Engineer: The target is a flavodoxin domain-containing protein from Micrococcaceae: MRTVAIVYYGRHGPSRAYAQALEDSLRGAGNLAEQIQVRDAAANDVVFYDGLVLVGPPRFGRLHGLALARALAPERQSAVVIIGGNRPADHYRRLFRPAELPSISFFQEGAHQDTSVVFSTLAPVVDWTKRL

The starting nanobody, numbered sequentially rather than by an antibody scheme, is: EVQLVESGGGLVQPGGSLRLSCAASGFTFSLYIMSWVRQAPGKGLEWIGRILFDGDTKYNPSLQSLVTISRDNSKNTLYLQMNSLRAEDTATYYCARIDFGPKPKRYWGQGTTVTVSS

In silico complex, binder last:
């Protein structure tokens, strides 16, 4: 069993839908997973989880909750799930220092408005949590 | 009502060992995931590890060769064994009860101070 913090941006929309689907998948795989809105997330809270998953759209070249992943790096693992955007996920590696990057995994989803849409990165992210 | 009381801290020489205890009261200890964290002077919190209900452990990779977390559910007590202590291990050590959920809540003890003198 792993304990996973799923920190997401926004009260509604694709990031929340992804976070719910990821929580359901992780719990179905025998893990403890918690959804936390990025506005309510603090480094002192997320430090207690085995791993962190940040979910959200890029905004003006930034990612919401980046400071959380950086606070856990390089010793603890984080996943960054990019929802939408015009750039490949590897573009966002520049937001981290080189020493931090080995602990950061990047995944990209297209923007979705319908919560019934299958998210292509769910299985890869669940598999990633098995290595925490 | 929830109380966590750390003990066992003190002065220890480099290379020494120390066992910290955390006495829990006011809740059903066996149902909770427990953690140890530490804070060195002037530094942020450093996660040491956590122990599940069934005794399964996970550690900060940088510390895992030096520390062992155990629990005795019959005594409502959490333990941290530390070996091969170094000056950089000087810190206040805290145990924590973690309430996972949409609004997670953390319960902390007052901490116990470990000083490793060179």
């Amino acid at each position: 069993m792993r304990t996973v913090a799923i920190v997401y941006y926004g009260r509604h929309g694709p990031s929340r839908a992804y976070a719910q689907a990821l929580e359901d998948s992780l719990r179905g795989a025998g893990n403890l997973a918690e959804q936390i809105q990025v506005r309510d997330a603090a480094a002192n809270d997320v430090v207690f989880y085995d791993g962190l998953v940040l979910v959200g759209p890029p905004r003006f070249g930034r990612l919401h909750g980046l400071a959380l992943a950086r606070a856990l790096a390089p010793e603890r693992q984080s996943a960054v799930v990019i929802i939408g955007g015009n750039r490949p996920a590897d573009h966002y590696r520049r937001l981290f220092r080189p020493a931090e990057l080995p602990s950061i995994s990047f995944f990209q989803e297209g923007a979705h408005q319908d919560t019934s849409v299958v998210f292509s990165t769910l299985a890869p992210v669940v598999d990633w949590t098995k290595r925490l | 009502e929830v109380q966590l009381v750390e003990s066992g801290g003190g002065l220890v020489q480099p290379g020494g060992s120390l066992r910290l205890s955390c006495a829990a009261s006011g809740f059903t200890f066996s149902l909770y995931i427990m953690s140890w964290v530490r804070q060195a002077p002037g530094k942020g919190l450093e996660w040491i590890g956590r122990i599940l209900f069934d005794g399964d452990t996970k550690y900060n990779p940088s510390l895992q060769s030096l520390v062992t977390i155990s629990r005795d559910n019959s005594k409502n007590t959490l333990y941290l064994q530390m070996n091969s202590l170094r000056a950089e291990d000087t810190a206040t050590y805290y145990c924590a009860r973690i309430d996972f959920g949409p609004k997670p809540k953390r319960y902390w003890g007052q901490g116990t101070t470990v000083t490793v003198s060179s």

Analyst: All structures here are computed, and the binding outcomes are inferred from them, not measured.

Engineer: How does T57I look for binding?

Analyst: Unremarkable, with predicted binding about unchanged. Neither threonine nor isoleucine at this CDR2 position keeps in contact with the target, so the starting design remains our reference.

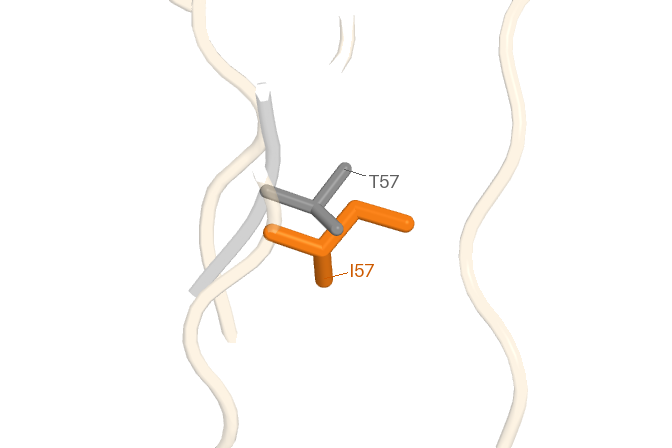
T57I, with the old side chain gray and the new one orange; target residues, blue in close-ups, are too distant to appear. In every panel, a dashed line is a polar contact in that particular model; the text goes by what most predictions agree on, which may be fewer bonds.

Engineer: Before I put R50S, G101N and R106M on the order sheet, do they together hurt binding?

Analyst: Yes, predicted binding suffers badly, and no reliable pose emerges. In the reference, CDR2's Arg50 forms a salt bridge with target Asp50 and hydrogen-bonds to the backbone of target Met1. In CDR3, Gly101 grazes target Glu34, while Arg106 bonds to the target's Asp45 backbone and rests against its Phe48. Losing two arginines near acidic residues is plausibly costly, but no single change can be blamed.

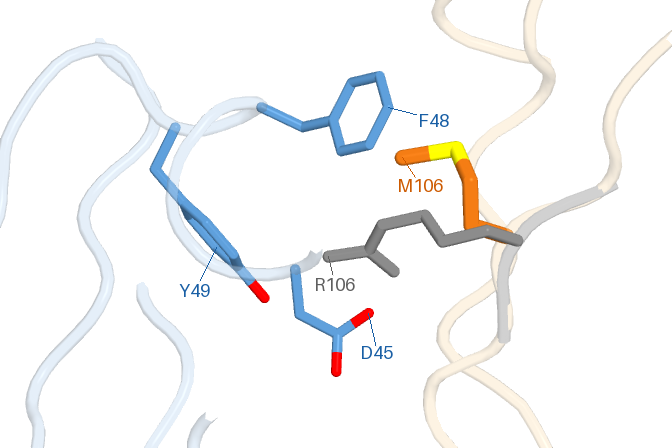
R106M laid onto the reference pose, beside target Asp45, Phe48 and Tyr49.

Engineer: Could you tell me whether R106I alone improves affinity?

Analyst: No, predicted affinity drops sharply, and the mutant cannot be placed with confidence. Isoleucine branches close to the backbone and has no polar group, which may suit the space by target Asp45 and Phe48 poorly.

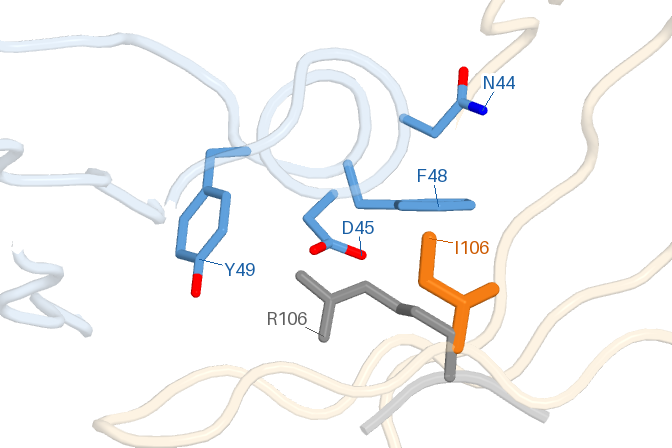
R106I laid onto the reference pose, near target Asn44, Asp45, Phe48 and Tyr49.

Engineer: If the reference acquires S30E and L31E, which way does binding move?

Analyst: Upward, the predictions say, and this mutant becomes the reference. Neither CDR1 position has a stable target contact before or after. The loop becomes more acidic, but the contacts don't explain the gain.

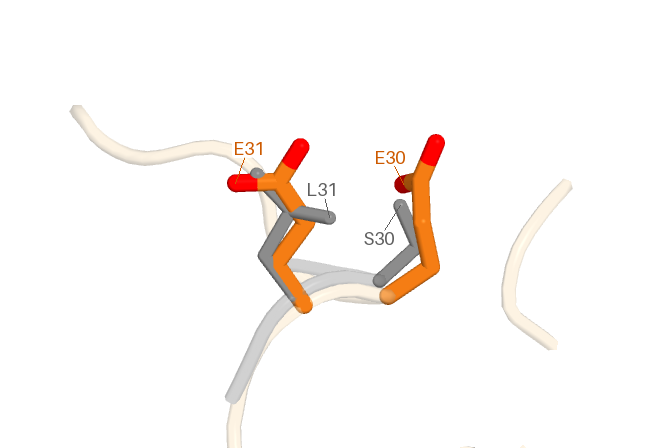
S30E and L31E, with no target residue near enough to draw.

Engineer: Does R106S enhance binding?

Analyst: Yes, it enhances predicted binding and is carried forward. In the outgoing reference, binder Arg106 only leans on target Phe48. Serine keeps that contact and hydrogen-bonds to target Asp45 through both backbone and side chain, which may explain the gain. Elsewhere, binder Lys103 reaches target Asp40, while binder Leu45 and Trp47 lose touch with target Asn44 and Val47, respectively.

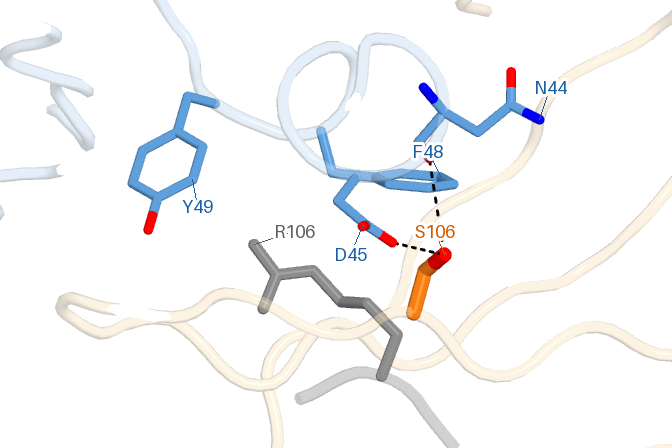
R106S among target Asn44, Asp45, Phe48 and Tyr49.

Engineer: Is the combination of E30S, K105R and S106R an upgrade?

Analyst: No, it's a predicted downgrade, so the reference stands. Binder position 30 stays out of contact, and CDR3 position 105 loses a faint touch on target Asp45. Arg106 trades serine's hydrogen bonds to that aspartate for a salt bridge, bonds to the target's Asn44 backbone, and lies against its Asn44 and Phe48. These contacts look reasonable and leave the decline unexplained.

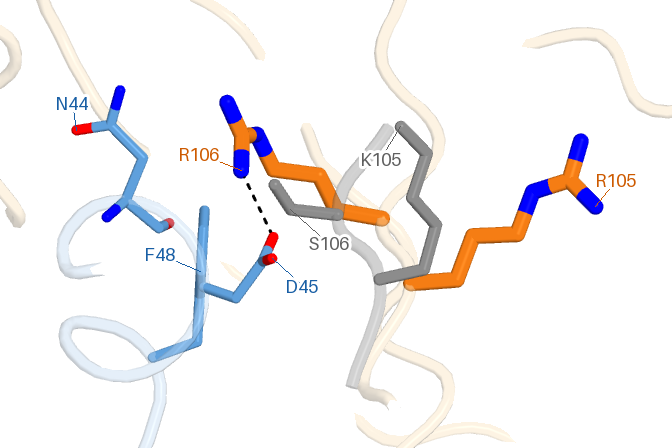
S106R and K105R near target Asn44, Asp45 and Phe48.

Engineer: How do K58D and K103H look together?

Analyst: Very poor; modelled binding deteriorates greatly, leaving no dependable pose. CDR2's Lys58 normally lies against target Asp50 and hydrogen-bonds to the backbone of target Leu132. An aspartate could repel that acid and cannot donate the bond. However, CDR3's Lys103, which touches target Asp40, is replaced too, so the cause is uncertain.

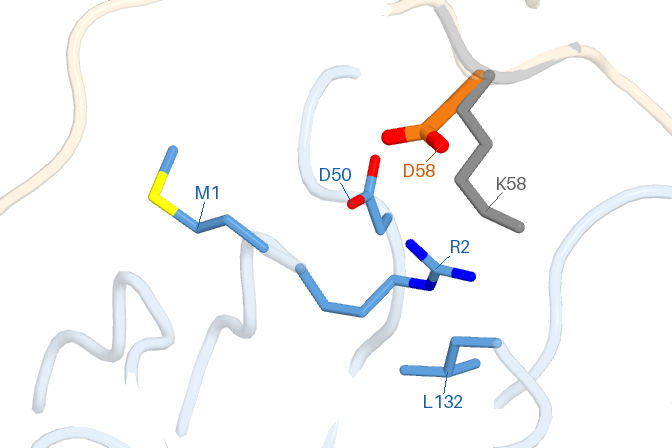
K58D laid onto the reference pose, with target Met1, Arg2, Asp50 and Leu132.

Engineer: Before I order M34D, T57I and S106R together, do they hurt binding?

Analyst: No, they are predicted to help, and all three enter the reference. The pose shifts, and binder Arg106 now forms salt bridges with the target's Glu34 and Asp45, bonds to its Asp45 backbone and sits against its Phe48. Binder positions 34, in CDR1, and 57 make no lasting contact before or after.

Binder Ile33 gains target Thr3 and Tyr49, and binder Leu45 regains target Asn44, while CDR3 gives up contacts with target Thr3, Tyr49 and Asp40. Reaching both acids may favor arginine here, but no change is isolated.

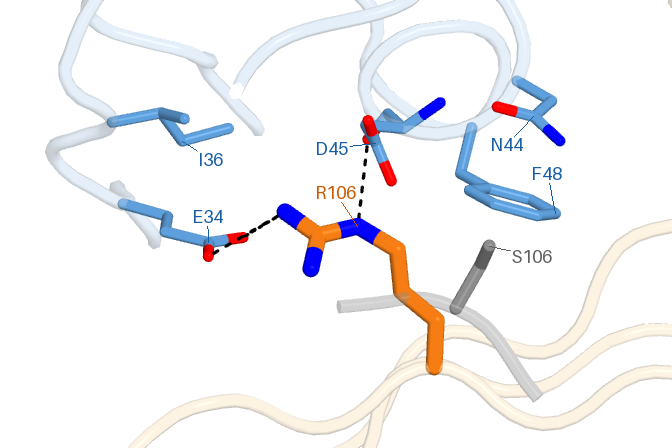
S106R with the earlier binder laid onto the mutant's pose, near target Glu34, Asp45 and Phe48.

Engineer: Could you say whether K58Y with R106A improves affinity?

Analyst: No, expected affinity falls steeply, and the mutant has no trustworthy pose. Alanine cannot reproduce Arg106's salt bridges to target Glu34 and Asp45, and tyrosine removes the positive charge beside target Asp50. Either or both could be responsible.

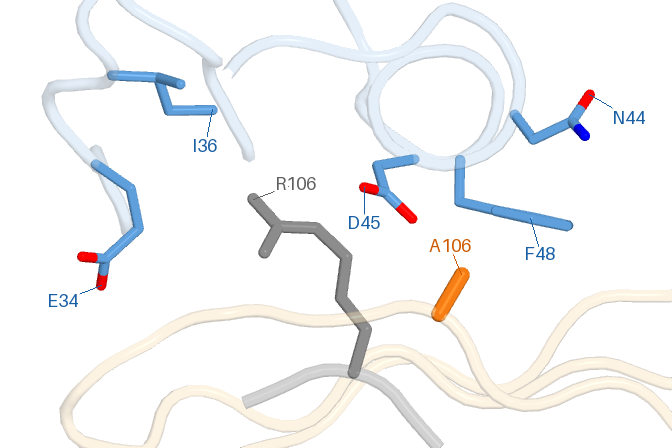
R106A with target Glu34, Ile36, Asn44, Asp45 and Phe48.

Engineer: Suppose the reference takes on E31F, I33H and K58W. Where does binding go?

Analyst: Far downward, by the predictions. Binder Phe31 keeps glutamate's contact with target Leu32 but loses its salt bridge to target Arg27. CDR1's His33 retains the packing on target Thr3 and Tyr49, adding hydrogen bonds to that threonine and the target's Phe48 backbone. Binder Trp58 meets target Asp50 and Arg76 but drops the bond to target Leu132. The added contacts apparently cannot offset the combined cost.

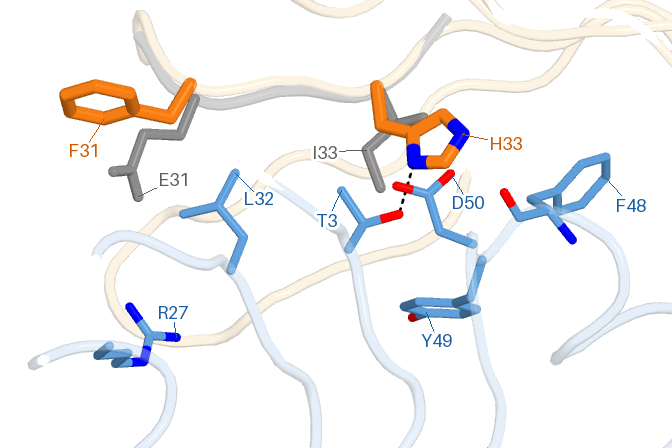
I33H and E31F near target Thr3, Arg27, Leu32, Phe48 and Tyr49.

Engineer: Does the mutant with I98T and R106S enhance binding?

Analyst: No, it reduces computed binding. CDR3's Ile98 nestles against target Phe48 and Tyr49, which the smaller threonine hardly reaches. Binder Ser106 keeps only target Phe48, with neither arginine's salt bridges nor the hydrogen bonds serine makes in the earlier design. Its value may depend on its surroundings, though the two changes cannot be separated here.

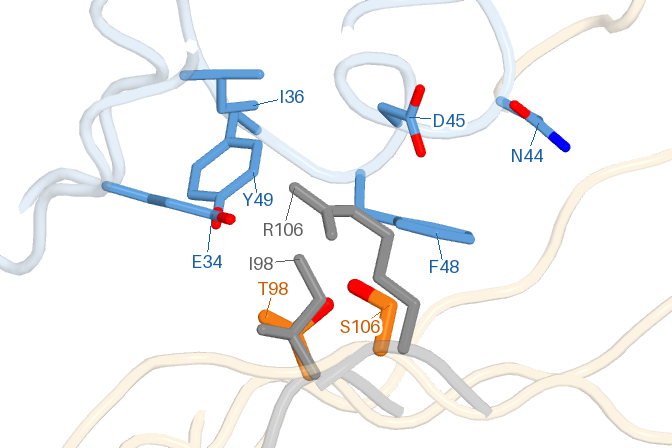
R106S and I98T with target Glu34, Asp45, Phe48 and Tyr49.

Engineer: Is E31L an upgrade over the reference?

Analyst: No, it's a sideways move in predicted binding, so Glu31 stays. Leucine loses the salt bridge to target Arg27 and only brushes target Leu32, which binder Phe53 also stops touching. Those contacts therefore seem dispensable.

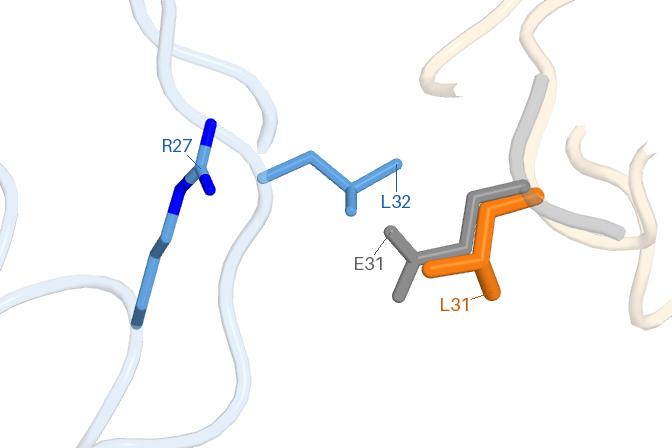
E31L beside target Arg27 and Leu32.

Engineer: How does F100I look for binding?

Analyst: Poor; predicted binding deteriorates. CDR3's Phe100 spans target Leu32 and Tyr49, whereas isoleucine reaches only the leucine. New contacts elsewhere with target Val47 and Glu75 don't compensate, suggesting that the aromatic ring's reach matters.

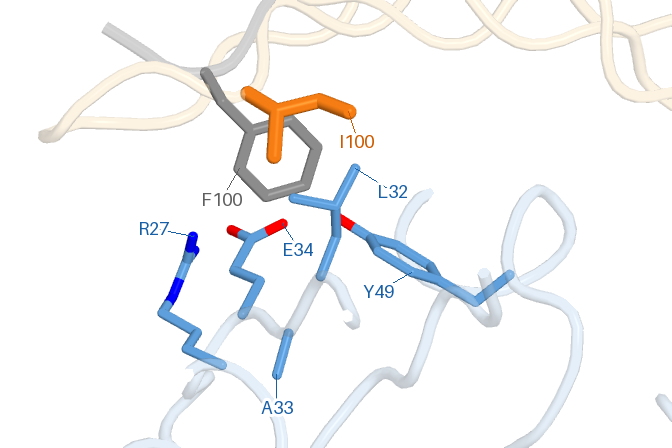
F100I near target Leu32, Ala33, Glu34 and Tyr49.

Engineer: Before R50H, I98W and P104N go on the order sheet, does that set hurt binding?

Analyst: Yes, computed binding suffers heavily, with no convincing pose. The changes affect binder Arg50's salt bridge to target Asp50, Ile98's fit against target Phe48 and Tyr49, and CDR3 Pro104's contact with target Glu34. Histidine is shorter and mostly uncharged, and tryptophan may be too bulky, but their shares of the loss are unknown.

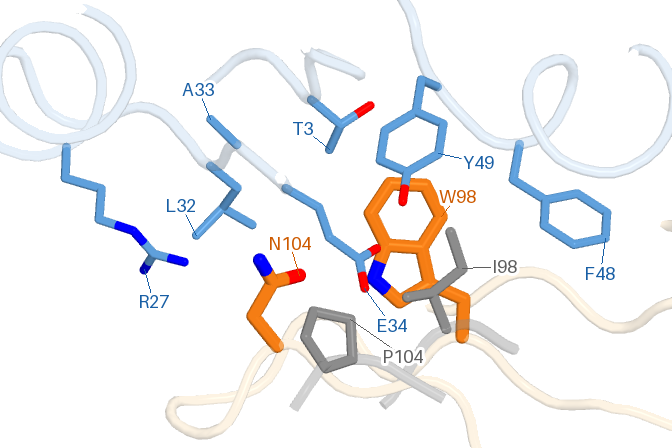
I98W and P104N with target Leu32, Glu34, Phe48 and Tyr49.

Engineer: Can you tell me whether S35Y improves affinity?

Analyst: No, modelled affinity drops. CDR1's Ser35 sits against target Phe48. Tyrosine keeps that contact and adds a hydrogen bond to the same residue's backbone, so the contacts alone don't account for the drop. The large ring may crowd a spot better suited to a small side chain.

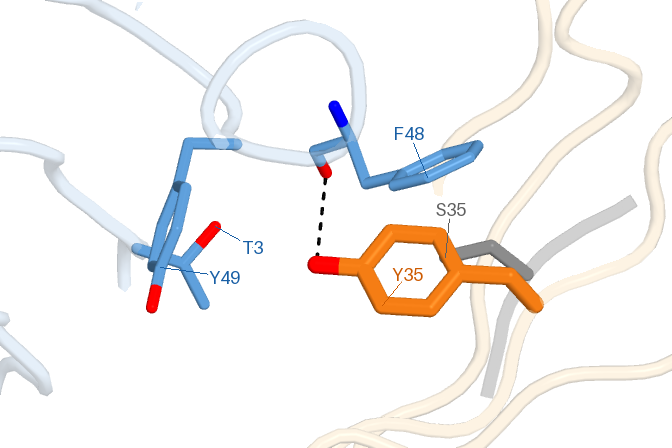
S35Y beside target Thr3, Phe48 and Tyr49.

Engineer: If the reference acquires R106N, which direction does binding move?

Analyst: Steeply downward, in the prediction. Asparagine preserves the hydrogen bond to the target's Asp45 backbone, but loses the salt bridges and the packing against target Asp45 and Phe48. Binder Ile33 also parts from target Tyr49. Polarity alone seems insufficient here: the serine favored earlier also keeps contact with target Phe48.

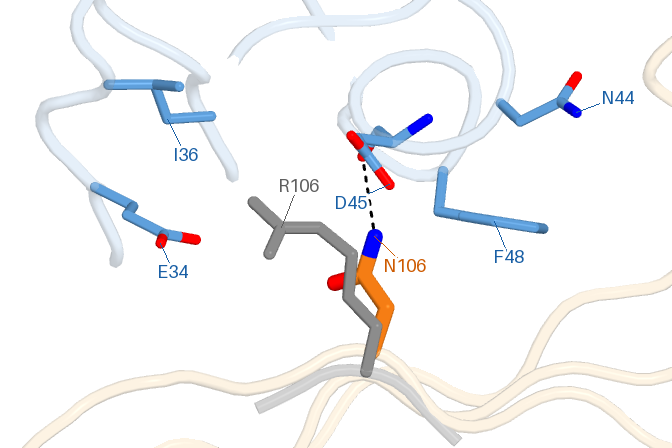
R106N among target Glu34, Asn44, Asp45 and Phe48.

Engineer: Does combining F53T and I98D enhance binding?

Analyst: No, it greatly reduces predicted binding, and the pose becomes uncertain. In the reference, CDR2's Phe53 covers target Met1 and Leu32, and binder Ile98 meets target Phe48 and Tyr49. Burying an aspartate against those rings is probably costly, although losing the phenylalanine may contribute.

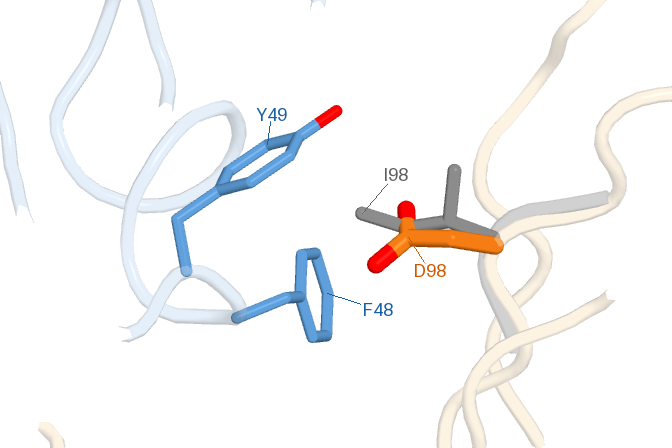
I98D laid onto the reference pose, beside target Phe48 and Tyr49.

Engineer: Is R106K an upgrade?

Analyst: No, it's predicted to be a sideways move, and Arg106 stays. Lysine keeps the salt bridge to target Glu34 and still lies against target Asp45 and Phe48, though without arginine's bonds to the aspartate. A long, positive side chain appears to be enough in this pose.

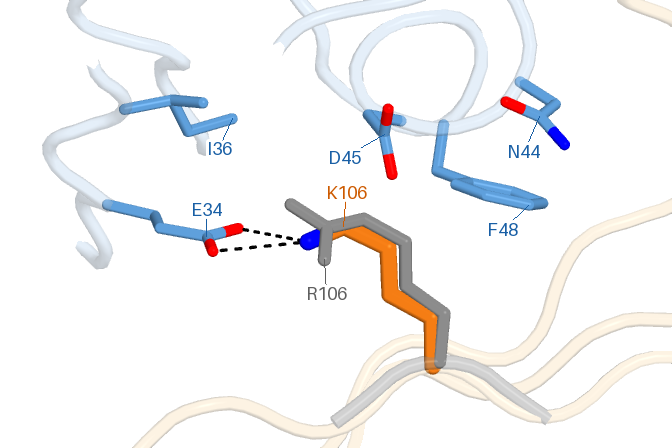
R106K among target Glu34, Ile36, Asn44, Asp45 and Phe48.

Engineer: Which design comes out best overall?

Analyst: The one carrying S30E, L31E, M34D and T57I, with its original Arg106 restored. It is predicted to bind far better than the start, with moderate confidence in the interface: EVQLVESGGGLVQPGGSLRLSCAASGFTFEEYIDSWVRQAPGKGLEWIGRILFDGDIKYNPSLQSLVTISRDNSKNTLYLQMNSLRAEDTATYYCARIDFGPKPKRYWGQGTTVTVSS

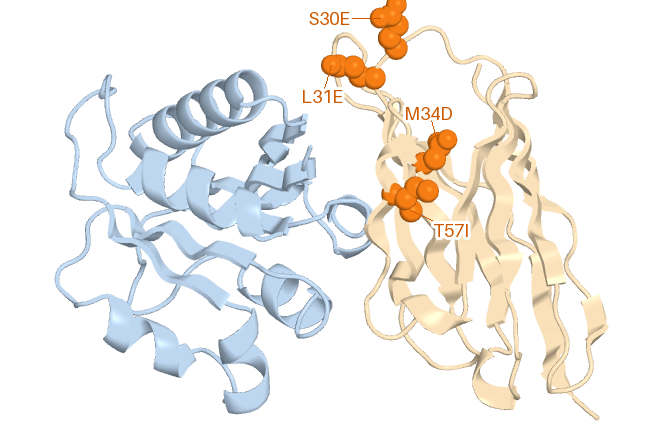
The final complex, with the target pale blue, the binder pale orange and side chains that differ from the start as orange spheres.

Engineer: What does this target want from a binder?

Analyst: The predictions favor snug, mostly hydrophobic cover for target Phe48, Tyr49 and Leu32. On the binder, that means a small residue at 35, an aromatic at 100 and probably isoleucine at 98, alongside Ile33 and framework Trp108.

They also favor positive side chains at the nearby acids. In the final pose, arginine or lysine at binder position 106 reaches target Glu34 and Asp45 while touching target Phe48; serine helps only in an earlier design, where it hydrogen-bonds to that aspartate. Binder Arg50 and Lys58, beside target Asp50, look worth keeping, though they, like Ile98, are only ever replaced in combination. The four retained changes arrive in groups, and none earns individual credit.

The predictions argue against isoleucine or asparagine at 106, tyrosine at 35 and isoleucine at 100, and more tentatively against polar or oversized residues at 98.